# Editing a minibinder against a fibronectin type-III domain protein

A tyrosine on one of the target's strands offers a binder both an aromatic ring and a hydrogen-bonding hydroxyl, with an arginine and a hydrophobic patch nearby. The target is a fibronectin type-III domain-containing protein from a bioreactor metagenome.

Target sequence: MANQLQEQYHRYPALIPAYTHLHDRLPKEVSGLKAEWTKEGYLLHWKAEQSDTNPELARYFVVYCFKAGEKADITNPANIVTITNKTFYLLPYEKGNDKYKYVVTAVDRFHNESKKGKSKKVKL

The starting binder has 68 residues and meets the target with two helices.

Starting sequence: GHQDDHDDDERLLREFYREMEKFMEKNGAAFAENGGNERDFRRIAFVLFYRHFKRVRAARKAAKKKKQ

Computed backbone of the complex, before any changes:
């Protein structure tokens, strides 16, 4: 029977080296990060040039959430709330009493993540 | 020594695989519903979590050097 830990070690490492050798530039940061009320609710949205095929453009986005007083450290994936191909995210609004800040990064087709842009503070 | 460092790294890697799998279970359906490719989701999650694993491992090693 396969060693579960050994299988995990070998399952993923080959993907990382192959992808990083194909493309070493980071995609552009998203722009226009805003939070607005819509008929669907409180919506976080941003702008980015996006393509499934152009290696210089974003393909997916990573949405991070931090408490307002916390450093927005995107190297810790515990703060990821979703990965999406859309340029918006429905914020989990409740009473508006709790302060958070959101960061959105862009990911290209080779899975390189952009630098952290400006955060957007919200009350949820 | 040698064996202690290997055991620490193995334990840390197991923790990261566990956390990554939890993340994928929690978020995979939403990604697919938005038209995302499941293979891309797994690859992106792995890249992000593996980067974190490397950072945590490096920080633990630096902390051990400071105590010596």
């Amino acid at each position: 029977m396969a060693n579960q830990l050994q299988e995990q070690y070998h399952r993923y490492p080959a993907l990382i080296p192959a992808y990083t050798h194909l493309h070493d530039r980071l995609p552009k940061e998203v722009s226009g990060l805003k939070a607005e009320w819509t008929k669907e609710g409180y919506l976080l949205h941003w702008k980015a040039e996006q393509s499934d095929t152009n290696p210089e453009l974003a393909r997916y986005f990573v949405v991070y959430c931090f408490k307002a007083g916390e450093k927005a450290d995107i190297t810790n994936p515990a703060n990821i709330v979703t990965i999406t191909n859309k340029t918006f995210y429905l914020l989990p609004y409740e009473k508006g009493n709790d302060k958070y800040k959101y960061v959105v990064t862009a990911v290209d087709r080779f899975h390189n993540e952009s630098k952290k842009g400006k955060s957007k503070k919200v009350k949820l | 020594g040698h064996q202690d460092d290997h055991d620490d790294d193995e334990r840390l890697l197991r923790e990261f695989y566990r956390e990554m799998e939890k993340f994928m279970e929690k978020n995979g359906a939403a990604f697919a519903e938005n038209g995302g490719n499941e293979r891309d989701f797994r690859r992106i999650a792995f890249v992000l979590f593996y980067r974190h694993f490397k950072r945590v491992r490096a920080a633990r090693k630096a902390a051990k050097k400071k105590k010596q």

All structures here are computer models, and all outcomes are predictions drawn from them, not measurements. Each step edits the parent, the best binder so far.

1. What happens when F31Y changes a ring resting on target Tyr60 and Ile83, and R51S removes bonds to target Glu113 and the Ile74 backbone? Result: The design greatly underperforms the parent in silico. No reliable binding pose emerges, so the added hydroxyl and the lost arginine are both suspects.

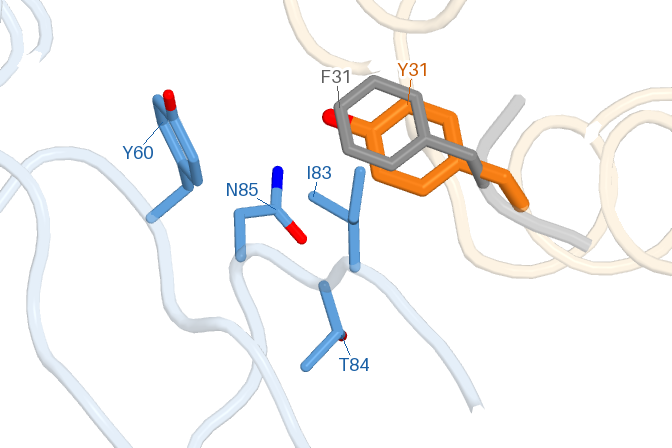
F31Y beside target Tyr60 and Ile83, with the old side chain gray, the new one orange and target residues blue. Only one of the repeated predictions is pictured each time, with dashes for its possible hydrogen bonds; the text counts only contacts that most of the models share.

2. How does the binder fare with V47M, where valine grazes target Ile16 and His111, and A59E, which replaces a residue with no lasting contact? Result: It outperforms the parent in silico, and both edits are kept. Binder Met47 rests against target His111 while binder Glu59 stays clear. Methionine's reach may help, though neither edit is tested alone.

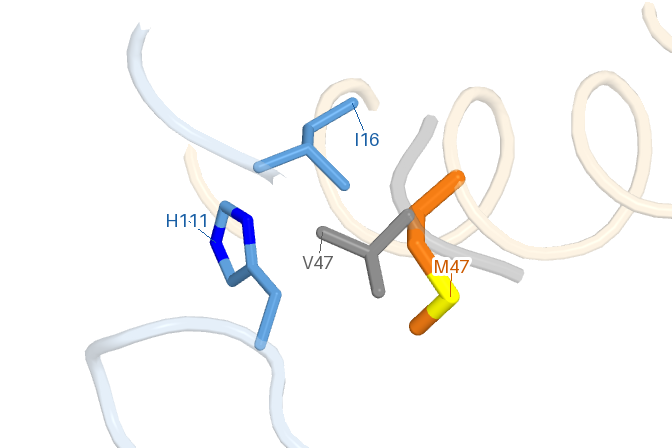
V47M with target Ile16 and His111.

3. What follows from enlarging two hydrophobic residues, with F23W against target Ile80, Thr82 and Ile83, and L48F against target Val62 and Ile80? Result: The pair underperforms in silico. Binder Phe48 adds target Ile83 and Glu113, but Trp23 leaves target Thr82 and binder Phe41 leaves target Ile83. The larger rings may crowd their neighbors.

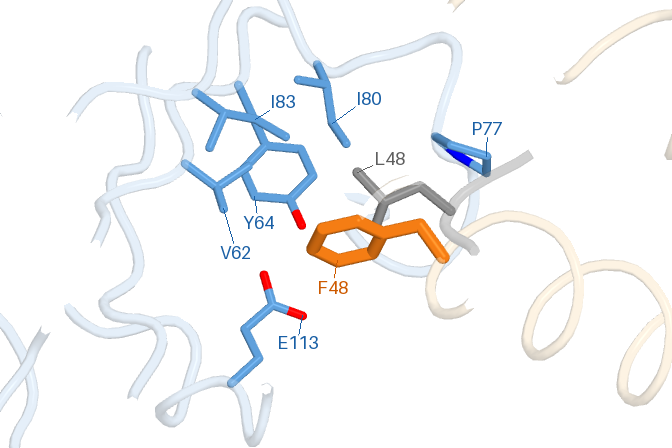
L48F among target Val62, Ile80, Ile83 and Glu113.

4. What if F23Y alters the same ring over target Ile80, Thr82 and Ile83, while F49V shrinks the residue on target Pro77? Result: In silico, this underperforms by a wide margin. With no dependable pose, a buried hydroxyl and an uncovered proline are only possible explanations.

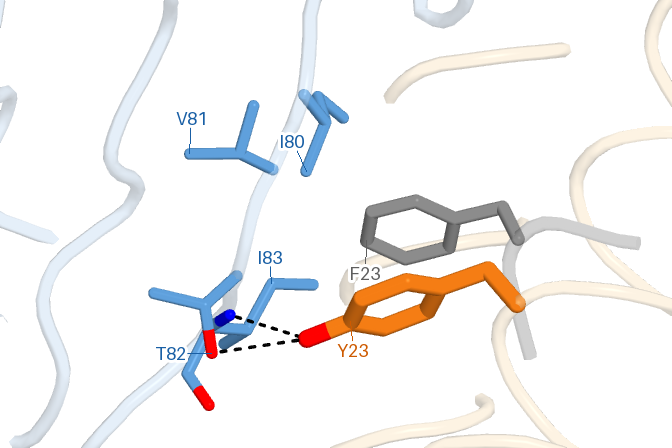
F23Y beside target Ile80, Thr82 and Ile83.

5. What comes of I44R, where isoleucine nestles among target Tyr60, Ile83, Val107 and His111, together with F49L at target Pro77? Result: The variant heavily underperforms in silico and has no trustworthy pose. A long, charged side chain probably suits this largely hydrophobic pocket poorly, though F49L may contribute.

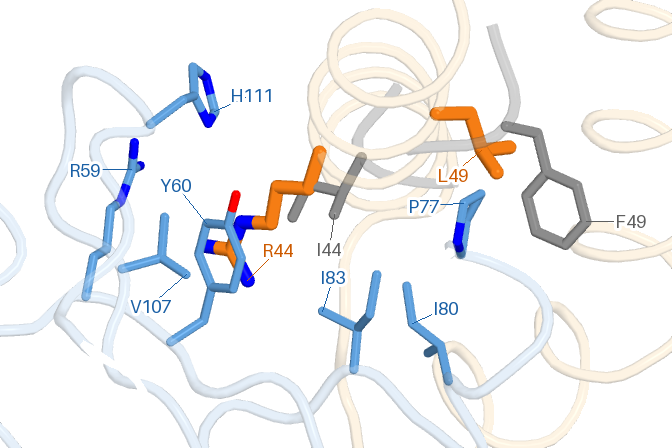
I44R and F49L with target Tyr60, Pro77, Ile83, Val107 and His111.

6. What about replacing three phenylalanines: F31Y at target Tyr60, Ile83 and Thr84, F49L at target Pro77, and F53L, with no stable contact? Result: The trio underperforms severely in silico. The binder cannot be placed reliably. F31Y and F49L both recur from earlier large losses, but neither is isolated.

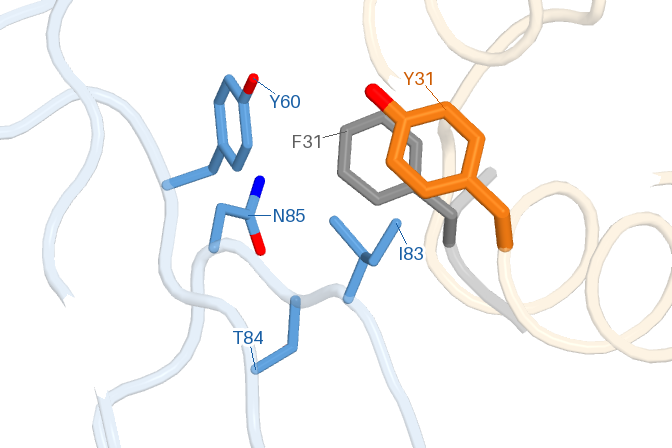
F31Y near target Tyr60, Ile83 and Thr84.

7. What does H52R do alone, where histidine lies against target Asn76 and Pro77? Result: Arginine underperforms histidine in silico. It touches the same residues and gains no partner for its charge, so the contacts leave the loss unexplained.

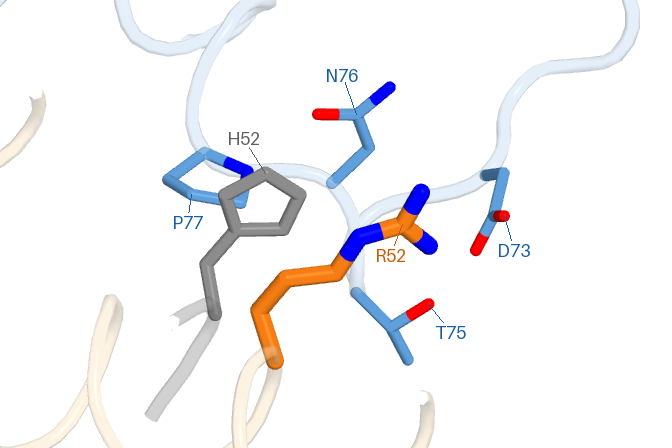
H52R with target Asp73, Thr75, Asn76 and Pro77.

8. What happens when D40E lengthens an acid bonded to target Arg59 and Tyr60, and F41A removes a ring from target Ile83? Result: This design underperforms in silico. Binder Glu40 keeps the salt bridge but moves its hydrogen bond from target Tyr60 to His111, and binder Ala41 scarcely reaches target Ile83. Either altered geometry or lost packing could be responsible.

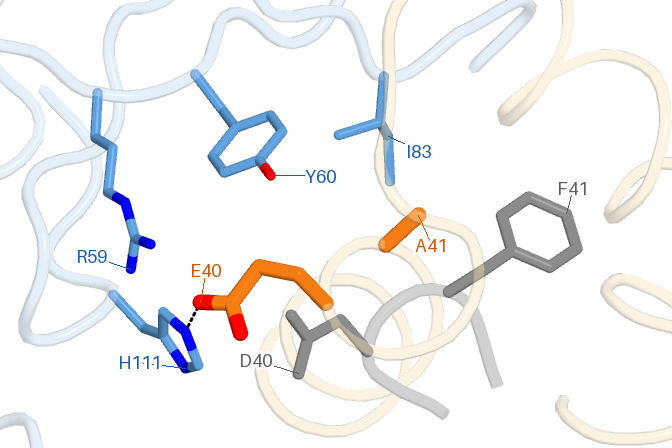
D40E and F41A with target Arg59, Tyr60, Ile83 and His111.

9. How do four edits fare together: L13A at a contact with target Tyr9, Y17E at target Gln8, R43A at target Leu15 and His111, and R55K at a hydrogen bond to target Thr75? Result: The set outperforms the parent in silico and is carried forward. Binder Lys55 keeps the hydrogen bond and adds a salt bridge to target Asp73, while the other three only brush the target. The charge pair may help, and the surrendered contacts appear dispensable.

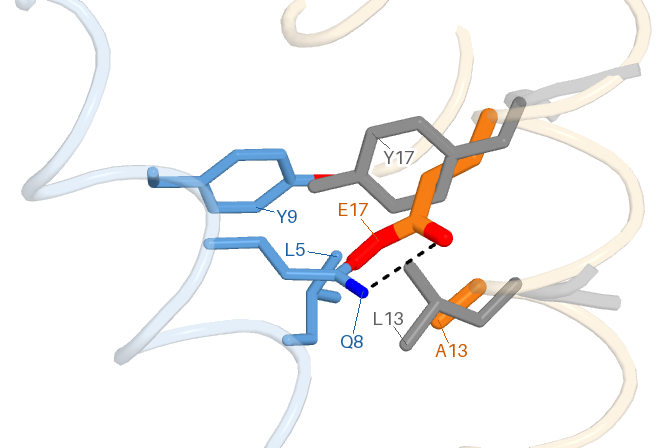
Y17E and L13A near target Leu5, Gln8 and Tyr9.

10. What is the effect of E10A, where glutamate skims target Gln4, plus A30K, where alanine has no regular partner? Result: In silico, the edits underperform. Binder Ala10 has no lasting contact, and Lys30 just reaches target Thr82. Such small changes offer no clear explanation.

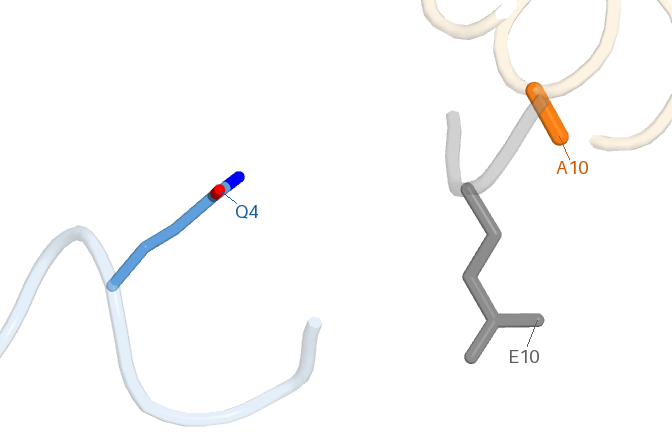
E10A with target Gln4.

11. What if F31Y, at target Tyr60, Ile83 and Thr84, joins M47F, at a now faint contact with target His111, and F53M, at target Leu5? Result: The combination greatly underperforms in silico. Binder Phe47 presses on target His111, but the binder shifts, its Tyr31 retains only target Ile83, and its Met53 loses contact. Packing by binder Asp40, Phe41 and Ile44 also thins, suggesting a disturbed core.

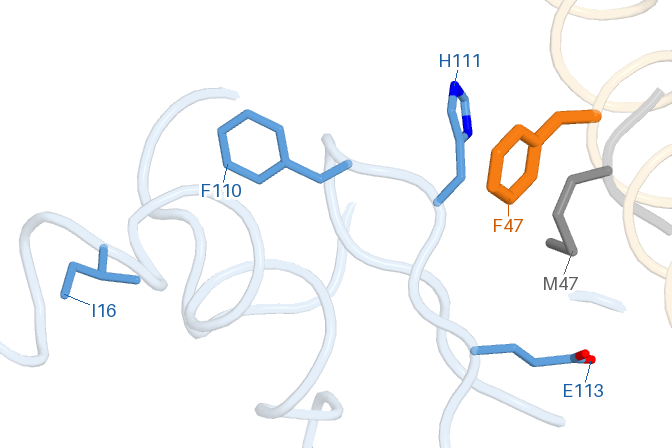
M47F among target Ile16, Phe110, His111 and Glu113.

12. What follows from E10D and N27D, at light contacts with target Gln4 and with target Val81 and Thr82, plus D40E at target Arg59 and Tyr60? Result: The design underperforms sharply in silico. Binder Glu40 keeps both bonds, but neither new aspartate holds a contact, and binder Asn34 lets go of target Asn85 and Lys86. Its bond to Asn85 also disappears in step 8, hinting that the longer acid displaces it.

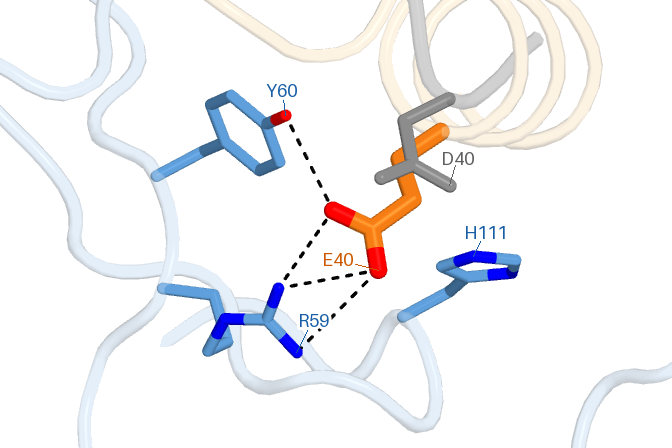
D40E beside target Arg59, Tyr60 and His111.

13. How does R51K, where arginine bonds to target Ile74 and Glu113, combine with H52R, at target Thr75, Asn76 and Pro77? Result: Together they underperform in silico. Binder Arg52 trades a hydrogen bond to target Thr75 for a salt bridge to target Asp73. Binder Lys51 keeps target Glu113 but loses the Ile74 backbone, perhaps because lysine lacks arginine's broad array of donors.

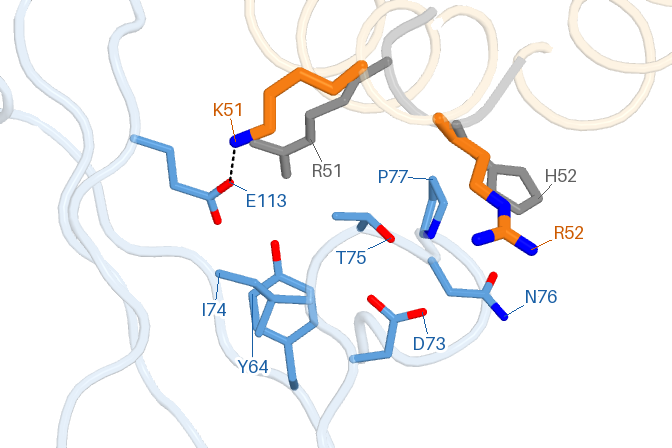
H52R and R51K with target Asp73, Ile74, Thr75 and Glu113.

14. What comes of F41Y, on target Ile83, with A43V, where alanine hardly meets target His111? Result: The variant underperforms in silico. Binder Tyr41 keeps its contact and Val43 leans on target His111, but binder Arg42 now sits near target Arg11. Repulsion between them may offset the added packing.

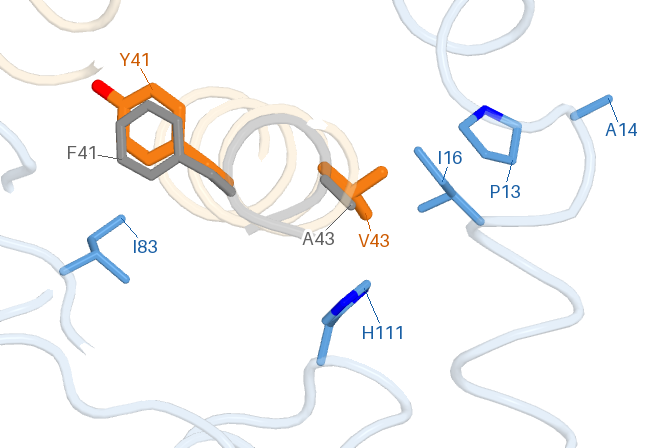
A43V and F41Y with target Ile16, Ile83 and His111.

15. What happens when A30K, at an unengaged position, and H52R, at target Thr75, Asn76 and Pro77, return with N34E, at target Asn85 and Lys86? Result: This outperforms in silico and becomes the parent. In a shifted pose, binder Glu34 adds a hydrogen bond to target Thr84, Arg52 bonds to both target Asp73 and Thr75, and Lys30 grazes target Thr82. Given steps 7 and 13, the value of Arg52 seems to depend on its setting.

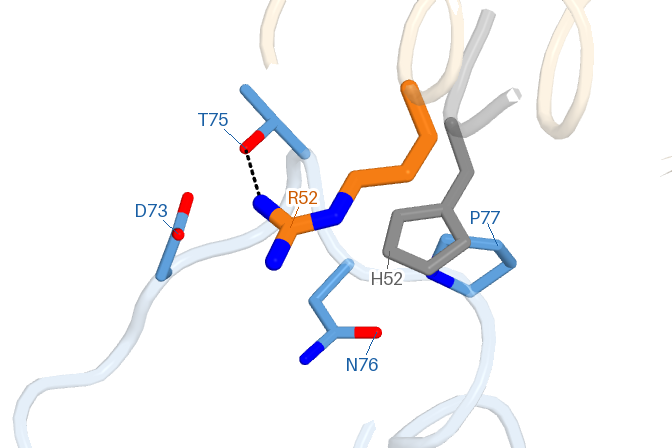
H52R beside target Asp73, Thr75, Asn76 and Pro77.

16. What does N27H do, where asparagine only brushes target Val81 and Thr82? Result: Histidine outperforms asparagine in silico and is kept. It settles against target Val81, probably because its ring offers more packing surface than an amide.

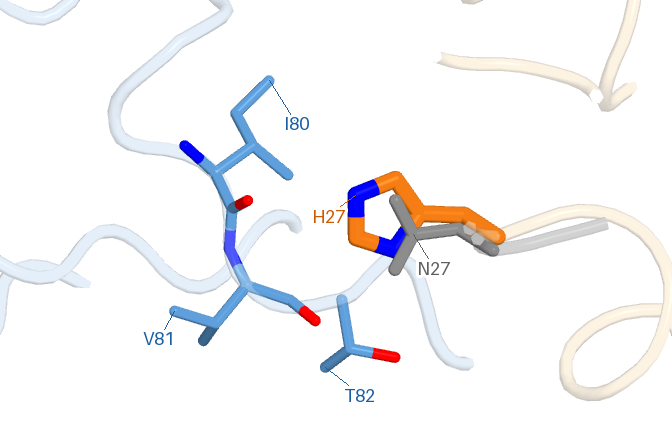
N27H with target Ile80, Val81 and Thr82.

17. How does I44Q fare in the pocket of target Tyr60, Ile83, Val107 and His111? Result: It underperforms by a large margin in silico. Glutamine hydrogen-bonds to target Tyr60 and His111 but leaves target Ile83, and binder Asn37 loses its backbone bond to target Tyr60. The new bonds apparently cannot repay the cost of burying a polar group.

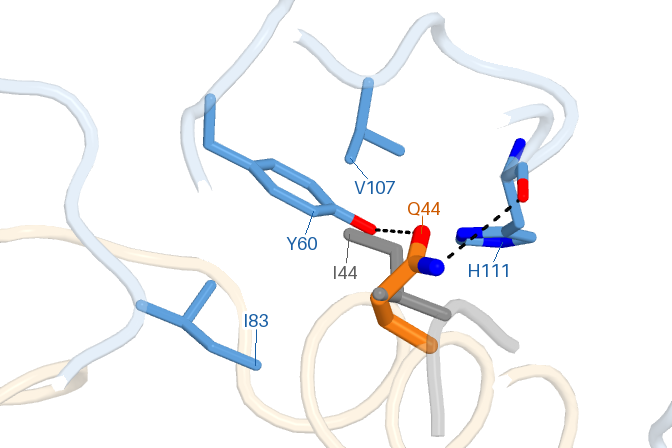
I44Q among target Tyr60, Ile83, Val107 and His111.

The best design comes from step 16 and carries L13A, Y17E, N27H, A30K, N34E, R43A, V47M, H52R, R55K and A59E. It far outperforms the start in silico, with a confidently modelled interface.

Final sequence: GHQDDHDDDERLAREFEREMEKFMEKHGAKFAEEGGNERDFRAIAFMLFYRRFKKVRAERKAAKKKKQ

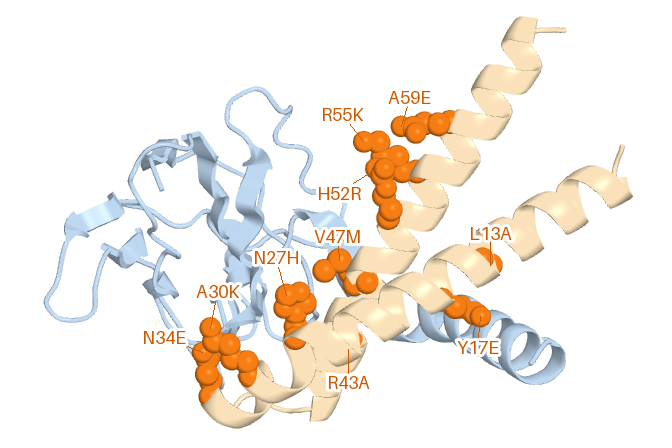
The final complex, with the target pale blue, the binder pale orange and side chains that differ from the start as orange spheres.

The predictions favor a hydrophobic center: binder Ile44 in the pocket beside target Tyr60, binder Phe23, Phe31, Phe41 and Leu48 across target Ile80 and Ile83, and binder Phe49 on target Pro77. At the edge, they favor binder His27 against target Val81.

Around that center, they favor matched polar partners: binder Asp40 for target Arg59 and Tyr60, Glu34 for target Thr84, Arg51 for target Ile74 and Glu113, and Lys55 and, in this setting, Arg52 for target Asp73 and Thr75. Most of these preferences rest on grouped edits. The clearest thing to avoid is a polar side chain at binder position 44. More tentatively, the predictions disfavor adding hydroxyls to the interface phenylalanines, resizing them, or lengthening binder Asp40.